# Editing a minibinder against a bacterial GIY-YIG domain-containing protein

The target is a GIY-YIG domain-containing protein from bacteria.

Target sequence: MHLDQQYFVYILASGLGGTLYVGVTNDLLGRVSLHREGVGSQFTAKYGVHRLVYYEVHEEIEQAIKREKQLKRWNRAWKIRLIEDQNPNWDDLFPKLA

Starting binder: DIDFLFTPINRRQYRRFRRIYRFLRRLFYRGLRAGAPNSILNALPDASEILEAKTQDYLIDNGIPPELAEEGFEDIQ

This is the structural model for those sequences.
């Protein structure tokens, strides 16, 4: 069993309808924890972009990279639709990871 | 498309930011593929995200609609 090669594409938000940030990581819990502590990124710290509103799991690194690039290119309305399809209230998903 | 919205000086600065951003993203993806330590994997997104945020602010200040500026450095054309 070699499941430590999972990859995560995720979206952070500053709140309901707020500023969005798209990222990719091999350690979702660790990376989002850094963002929430204000140490993960100067951008997310400056704009308060800490709420994990969306993530998806990929078993293959190239699928995750391709997806993250795709989401970064999407306009805001498309990202909002993606979030709201599974998380219509923009609930913080981070507590469920711990 | 964004290149048409700039003066020549603004276009030069945007293209410089985009080249550096793309370089940092390549290093980050290389590190991710290789399983680099988290200290490295966290530092590279920070640098690229700062550059992206500064570019978004710059684009908005120069009249680019926020929905286009939000797309950042990924190929819009």
């Amino acid at each position: 069993m070699h499941l430590d090669q999972q990859y995560f594409v995720y979206i952070l938000a500053s709140g309901l309808g707020g500023t969005l940030y798209v990222g990719v990581t091999n350690d979702l819990l660790g990376r989002v924890s850094l963002h929430r502590e204000g140490v993960g990124s100067q951008f997310t710290a400056k704009y308060g972009v800490h709420r994990l509103v969306y993530y998806e799991v990929h078993e293959e690194i190239e699928q995750a990279i391709k997806r993250e690039k795709q989401l970064k290119r999407w306009n805001r309305a498309w990202k909002i639709r993606l979030i709201e399809d599974q998380n219509p209230n923009w609930d913080d998903l981070f507590p469920k990871l711990a | 498309d964004i290149d048409f919205l700039f003066t020549p000086i603004n276009r030069r600065q945007y293209r410089r930011f985009r080249r550096i951003y793309r370089f940092l993203r390549r290093l980050f993806y290389r590190g991710l593929r290789a399983g680099a330590p988290n200290s490295i994997l966290n530092a590279l997104p920070d640098a690229s995200e700062i550059l992206e945020a500064k570019t978004q602010d710059y684009l908005i200040d120069n009249g680019i609609p926020p929905e286009l500026a939000e797309e950042g450095f990924e190929d819009i054309q």

All structures and effects here are computed predictions, and none has been confirmed by experiment.

## Step 1: E70F

Binder Glu70, in helix 4, lies against target Arg76 and forms a salt bridge with it. Changing it to phenylalanine is expected to help, and E70F becomes the reference, the design on which further edits are made. Phe70 finds no consistent partner, and binder Glu74 loses contact with target Arg73, so the contacts do not explain the gain.

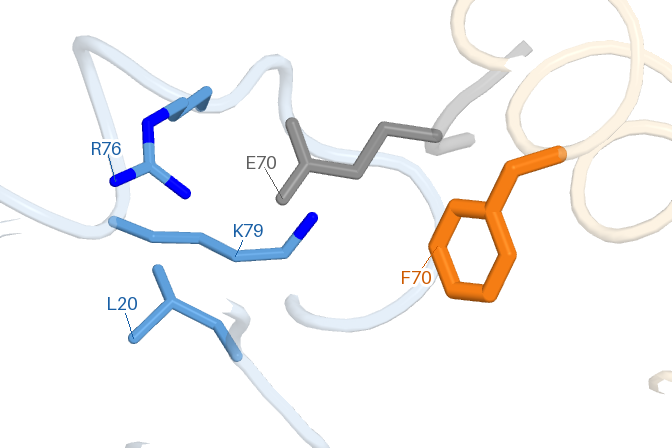
E70F, with the old side chain in gray, the new one in orange, and target Leu20, Arg76 and Lys79 in blue. In every panel, a dashed line is a polar contact in that particular model; the text follows the consensus of the predictions, so the two can differ.

## Step 2: L32A

Alanine replaces binder Leu32, which reaches from helix 2 to target Val24, Asn26 and Ile61. The edit is expected to hurt badly and is dropped. The binder can no longer be placed with confidence. Leucine probably anchors the helix on a largely nonpolar patch that a methyl group cannot cover.

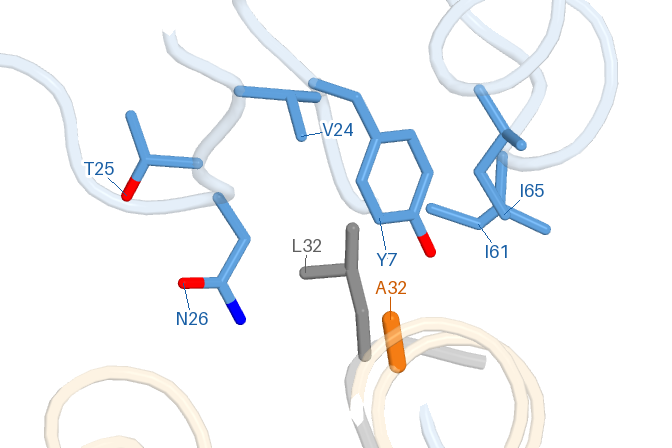
L32A beside target Val24, Asn26, Ile61 and Ile65.

## Step 3: Y21E

The binder's Tyr21, in helix 2, only grazes target Lys72. Glutamate here is expected to hurt greatly, so the reference stands. Glu21 makes no lasting contact despite the nearby positive charge, although binder Arg25 and Ala53 now meet target Lys72 and Tyr47, respectively. These changes leave the size of the loss unexplained.

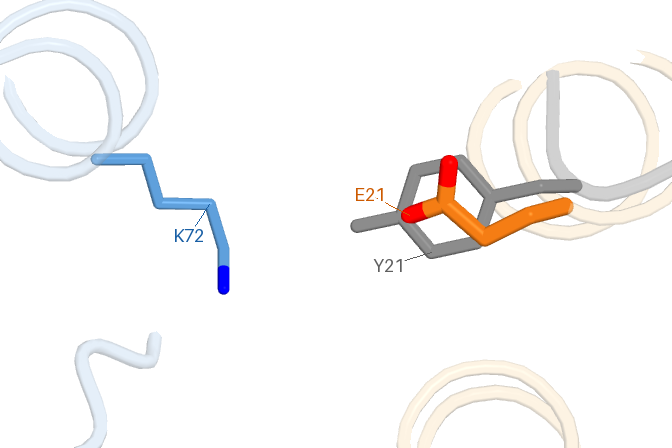
Binder edit Y21E with target Lys72.

## Step 4: N42E

Binder Asn42, in helix 3, hydrogen-bonds to target Arg31 and rests on Leu34. A switch to glutamate is expected to hurt substantially and is not kept. Glu42 still touches Leu34, but the hydrogen bond goes and no salt bridge replaces it. The longer side chain may put its polar end in an unsuitable place.

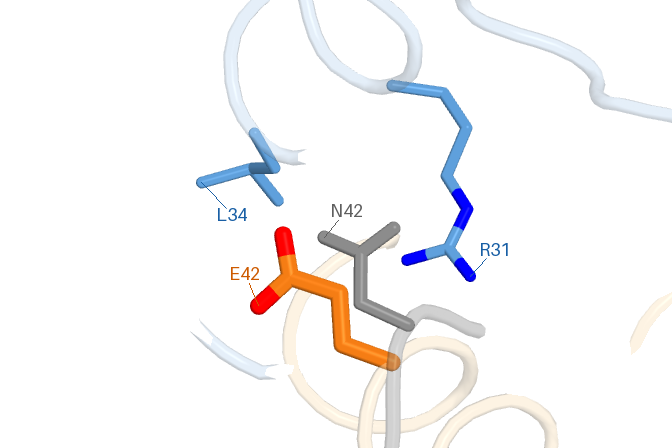
N42E next to target Arg31 and Leu34.

## Step 5: Y29E

This edit puts glutamate in place of binder Tyr29, a helix 2 residue that lies across target Ile65, Glu68 and Lys69 and hydrogen-bonds to Glu68. It is expected to hurt severely, and tyrosine stays. No reliable binding arrangement emerges, plausibly because the ring's broad surface is gone and a negative charge now faces Glu68.

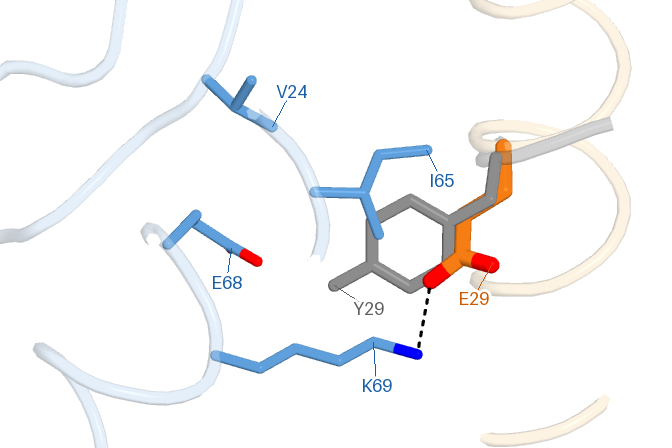
Y29E with target Val24, Ile65, Glu68 and Lys69.

## Step 6: E74D

Binder Glu74, a loop residue touching target Lys72, is shortened to aspartate. Little difference is expected, and the reference keeps Glu74. Asp74 has the same charge and the same contact, suggesting that the exact reach matters little here.

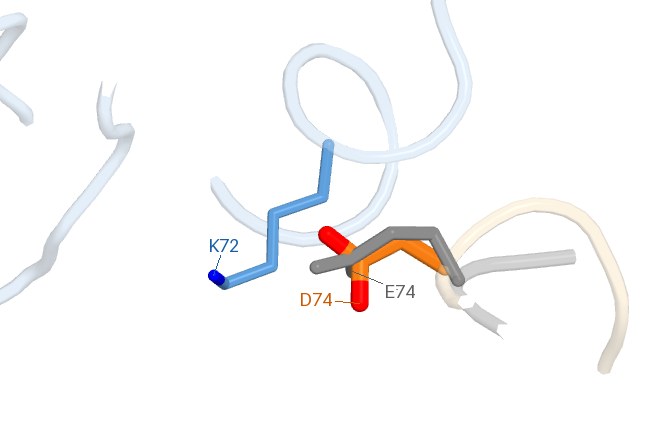
E74D alongside target Lys72.

## Step 7: Y29D

Aspartate now replaces binder Tyr29, whose ring covers target Ile65, Glu68 and Lys69. This is expected to hurt a great deal and is set aside. As with glutamate, the binder's placement becomes uncertain. Both acids remove the ring and add a charge near Glu68, so lost packing cannot be separated from repulsion.

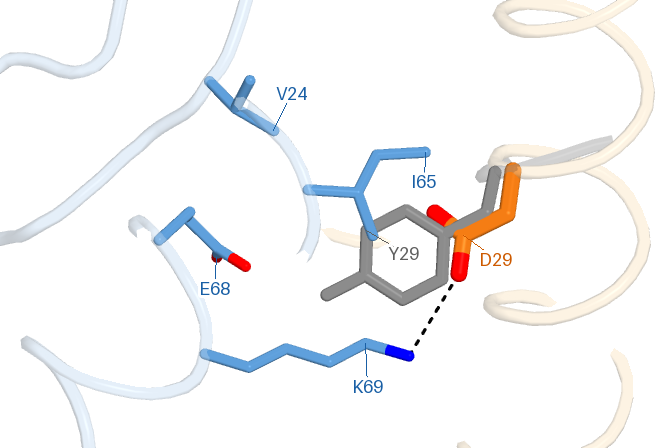
Y29D near target Val24, Ile65, Glu68 and Lys69.

## Step 8: D75Q

Binder Asp75, in the terminal loop, leans on target Arg73 and makes a backbone hydrogen bond with it. Glutamine in its place is expected to hurt, leaving the reference unchanged. Gln75 hydrogen-bonds to the backbone of target Arg73 and Trp74 and touches Arg73 and Asn75, while binder Gln56 and Glu71 reach target Phe43 and Arg76, respectively. Losing a negative charge beside this basic stretch may outweigh the added contacts.

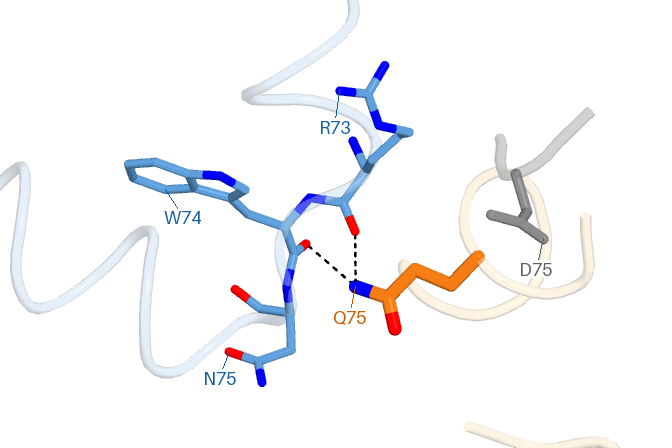
D75Q with target Arg73, Trp74 and Asn75.

## Step 9: Y21R

Binder Tyr21, with its glancing contact to target Lys72, becomes arginine. The edit is expected to hurt heavily and is discarded. The model cannot settle on a position for the binder. Repulsion from Lys72 would not explain the similar loss with glutamate, so the neutral ring may instead support the binder's own structure.

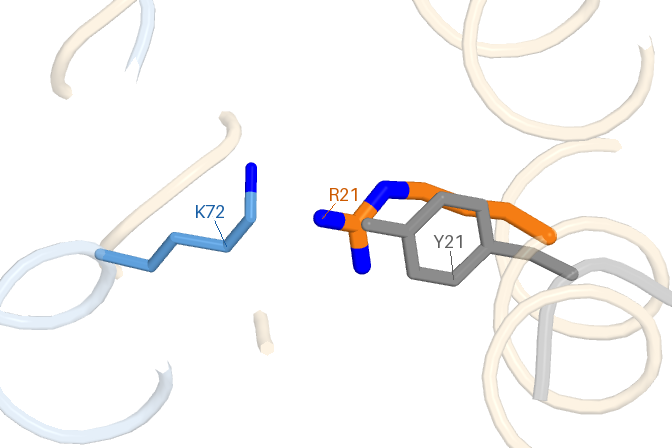
Binder edit Y21R beside target Lys72.

## Step 10: N42R

Arginine takes the place of binder Asn42, the hydrogen-bond partner of target Arg31 and neighbor of Leu34. It is expected to hurt sharply, so asparagine remains. Arg42 only brushes those residues, the binder shifts, and its Asp46 loses a salt bridge to Arg31. With both charges disfavored, side-chain length looks like the shared problem.

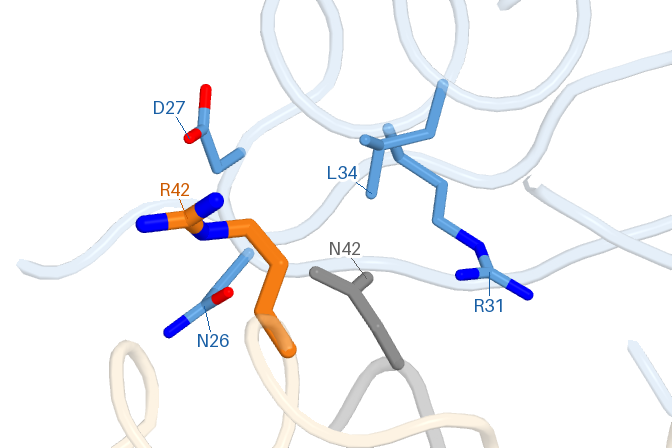
N42R with target Asn26, Asp27, Arg31 and Leu34.

## Step 11: P45E

Binder Pro45 sits within helix 3, against target Arg31. Glutamate is expected to help, and P45E joins E70F in the reference. Glu45 keeps that contact, adds a salt bridge to Arg31, and hydrogen-bonds to target Tyr10 and Tyr21. An arginine and two hydroxyl groups likely make a good site for a carboxylate, and removing proline may also steady the helix.

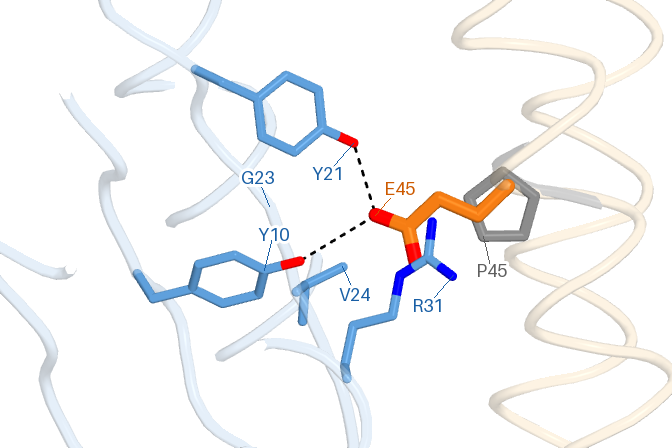
P45E among target Tyr10, Tyr21 and Arg31.

## Step 12: D46E

Binder Asp46, in helix 3, forms a salt bridge with target Arg31 and both touches and hydrogen-bonds to Gln42. Lengthening it to glutamate is expected to have essentially no effect, and the edit is not carried forward. Glu46 trades those partners for target Gly40 and Ser41. Elsewhere, binder Leu5 and Phe6 meet target Lys46, binder Glu52 pairs with target Lys72, and binder Glu71 leaves target Asn75. The gains and losses may cancel.

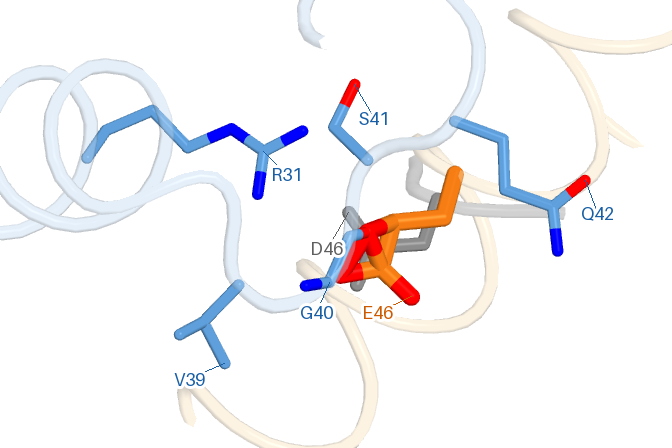
D46E near target Arg31, Gly40, Ser41 and Gln42.

## Step 13: F70N

Binder Phe70, which touches target Thr19 in the current reference, becomes asparagine. This is expected neither to help nor to hurt, so Phe70 stays. Asn70 keeps the Thr19 contact and hydrogen-bonds to the backbone of target Leu20. Since a small amide does as well, the gain in step 1 may owe more to removing glutamate than to adding a ring.

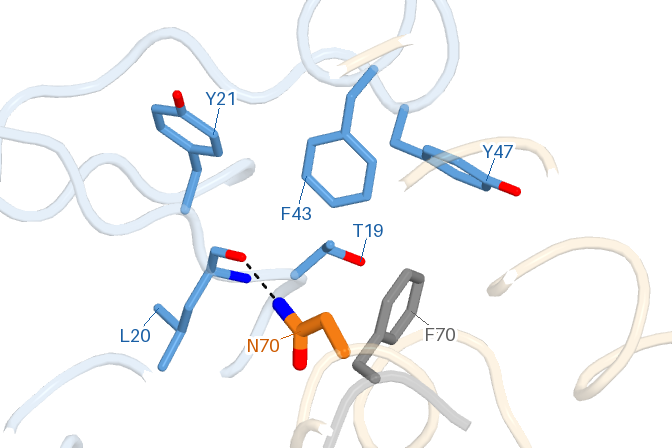
F70N with target Thr19, Leu20 and Tyr21.

## Step 14: E49M

Binder Glu49, in helix 3, contacts target Tyr21, Gln42 and Phe43, with a hydrogen bond to that tyrosine and a salt bridge to Arg31. Methionine is expected to help greatly, and E49M enters the reference.

Met49 nestles among target Tyr21, His35 and Phe43, and the binder shifts. Its Glu45 now lies against target Tyr21 and its Glu52 pairs with target Lys72. Binder Asn42 swaps its hydrogen bond to target Arg31 for simple contact, and binder Asp57 loses its bonds to target Lys46 and Tyr47. A flexible nonpolar chain probably suits this aromatic pocket better than a charge that must shed water, especially with Glu45 already pairing with Arg31.

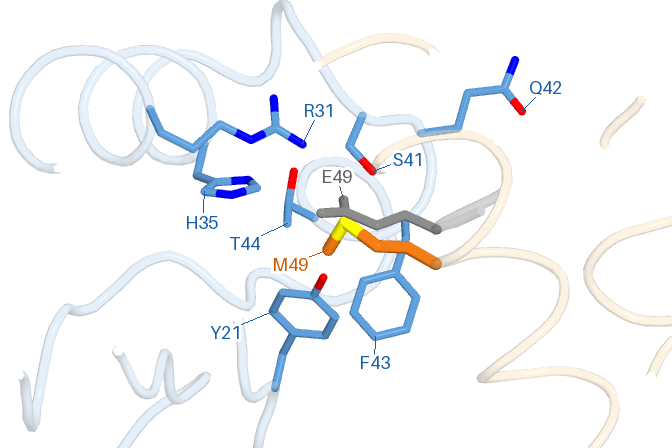
E49M among target Tyr21, Arg31, His35 and Phe43.

## Step 15: N42M

Binder Asn42, now simply resting on target Arg31, changes to methionine. The edit is expected to hurt badly and is left out. Met42 reaches target Leu34, His35 and Ser41, and the binder moves. Its Leu32 and Asn38 gain contacts, but its Arg33 no longer lies on target Glu62, and target Arg31 loses both its packing with binder Glu45 and its salt bridge with Asp46. Every longer residue tried here fares poorly, which suggests that the position needs a compact side chain.

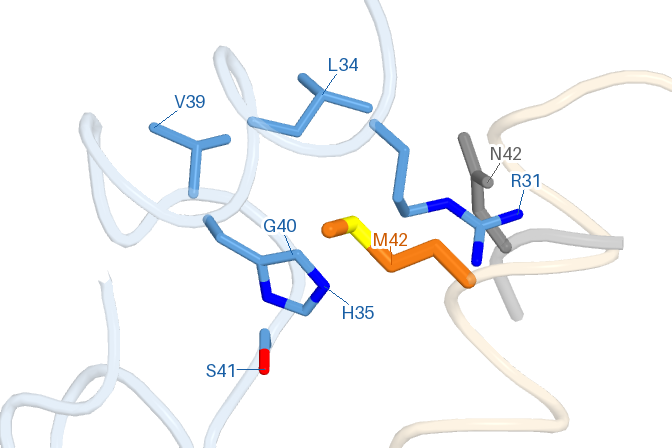
N42M beside target Arg31, Leu34, His35 and Ser41.

## Step 16: E52V

Binder Glu52, in helix 3, lies on target Tyr21 and forms a salt bridge with Lys72. Valine is expected to hurt severely, and the reference holds. Val52 scarcely reaches the tyrosine, and the binder shifts. Its Leu32 gains contacts and its Asn42 moves from target Arg31 to Leu34, while its Glu67 and Phe70 leave target Asn75 and Lys72, respectively. Glutamate's reach and charge likely secure this end of the interface, and branched valine is also less suited to a helix.

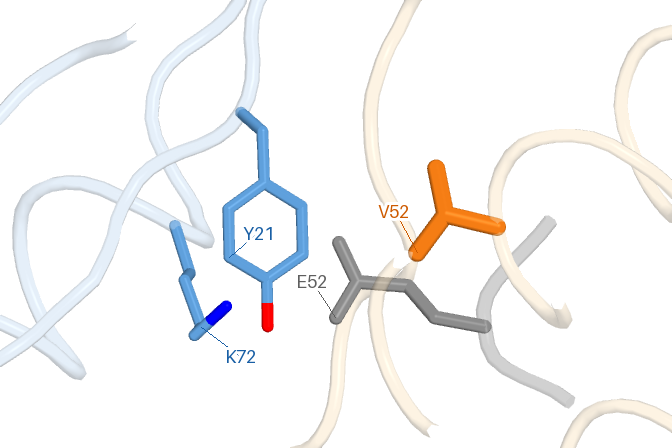
E52V with target Tyr21 and Lys72.

## Final design: E70F/P45E/E49M

The best design carries E70F/P45E/E49M. Together these edits are expected to help greatly relative to the start, and the interface is predicted with confidence.

Final binder: DIDFLFTPINRRQYRRFRRIYRFLRRLFYRGLRAGAPNSILNALEDASMILEAKTQDYLIDNGIPPELAFEGFEDIQ

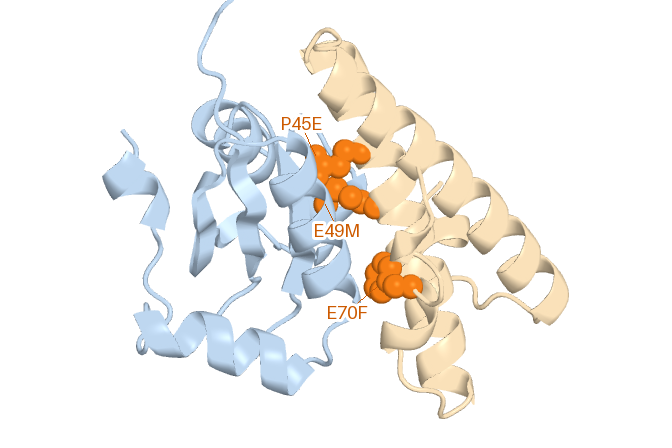
The whole final complex, with the target in pale blue, the binder in pale orange, and the E70F/P45E/E49M side chains as orange spheres.

## What the predictions favor

On binder helix 2, the predictions favor substantial uncharged side chains: Leu32 against target Val24 and Ile61, and Tyr29 across target Ile65 and Lys69 with a hydrogen bond to Glu68. Binder Tyr21 is also worth keeping, though it hardly contacts the target.

On helix 3, they favor an acid at 45 for target Arg31, Tyr10 and Tyr21, a flexible nonpolar residue at 49 for the pocket of target Tyr21, His35 and Phe43, a long acid at 52 for target Lys72, and compact asparagine at 42. Binder positions 46 and 74 accept either acid, and 70 accepts phenylalanine or asparagine.

The changes to avoid in the binder are a charge at 21, an acid at 29, alanine at 32, longer side chains at 42, valine at 52 and, less strongly, glutamate at 70 or glutamine at 75. A modelled salt bridge alone is a poor guide on this target: the predictions favor charge where polar partners surround it, and a nonpolar chain where aromatic rings do.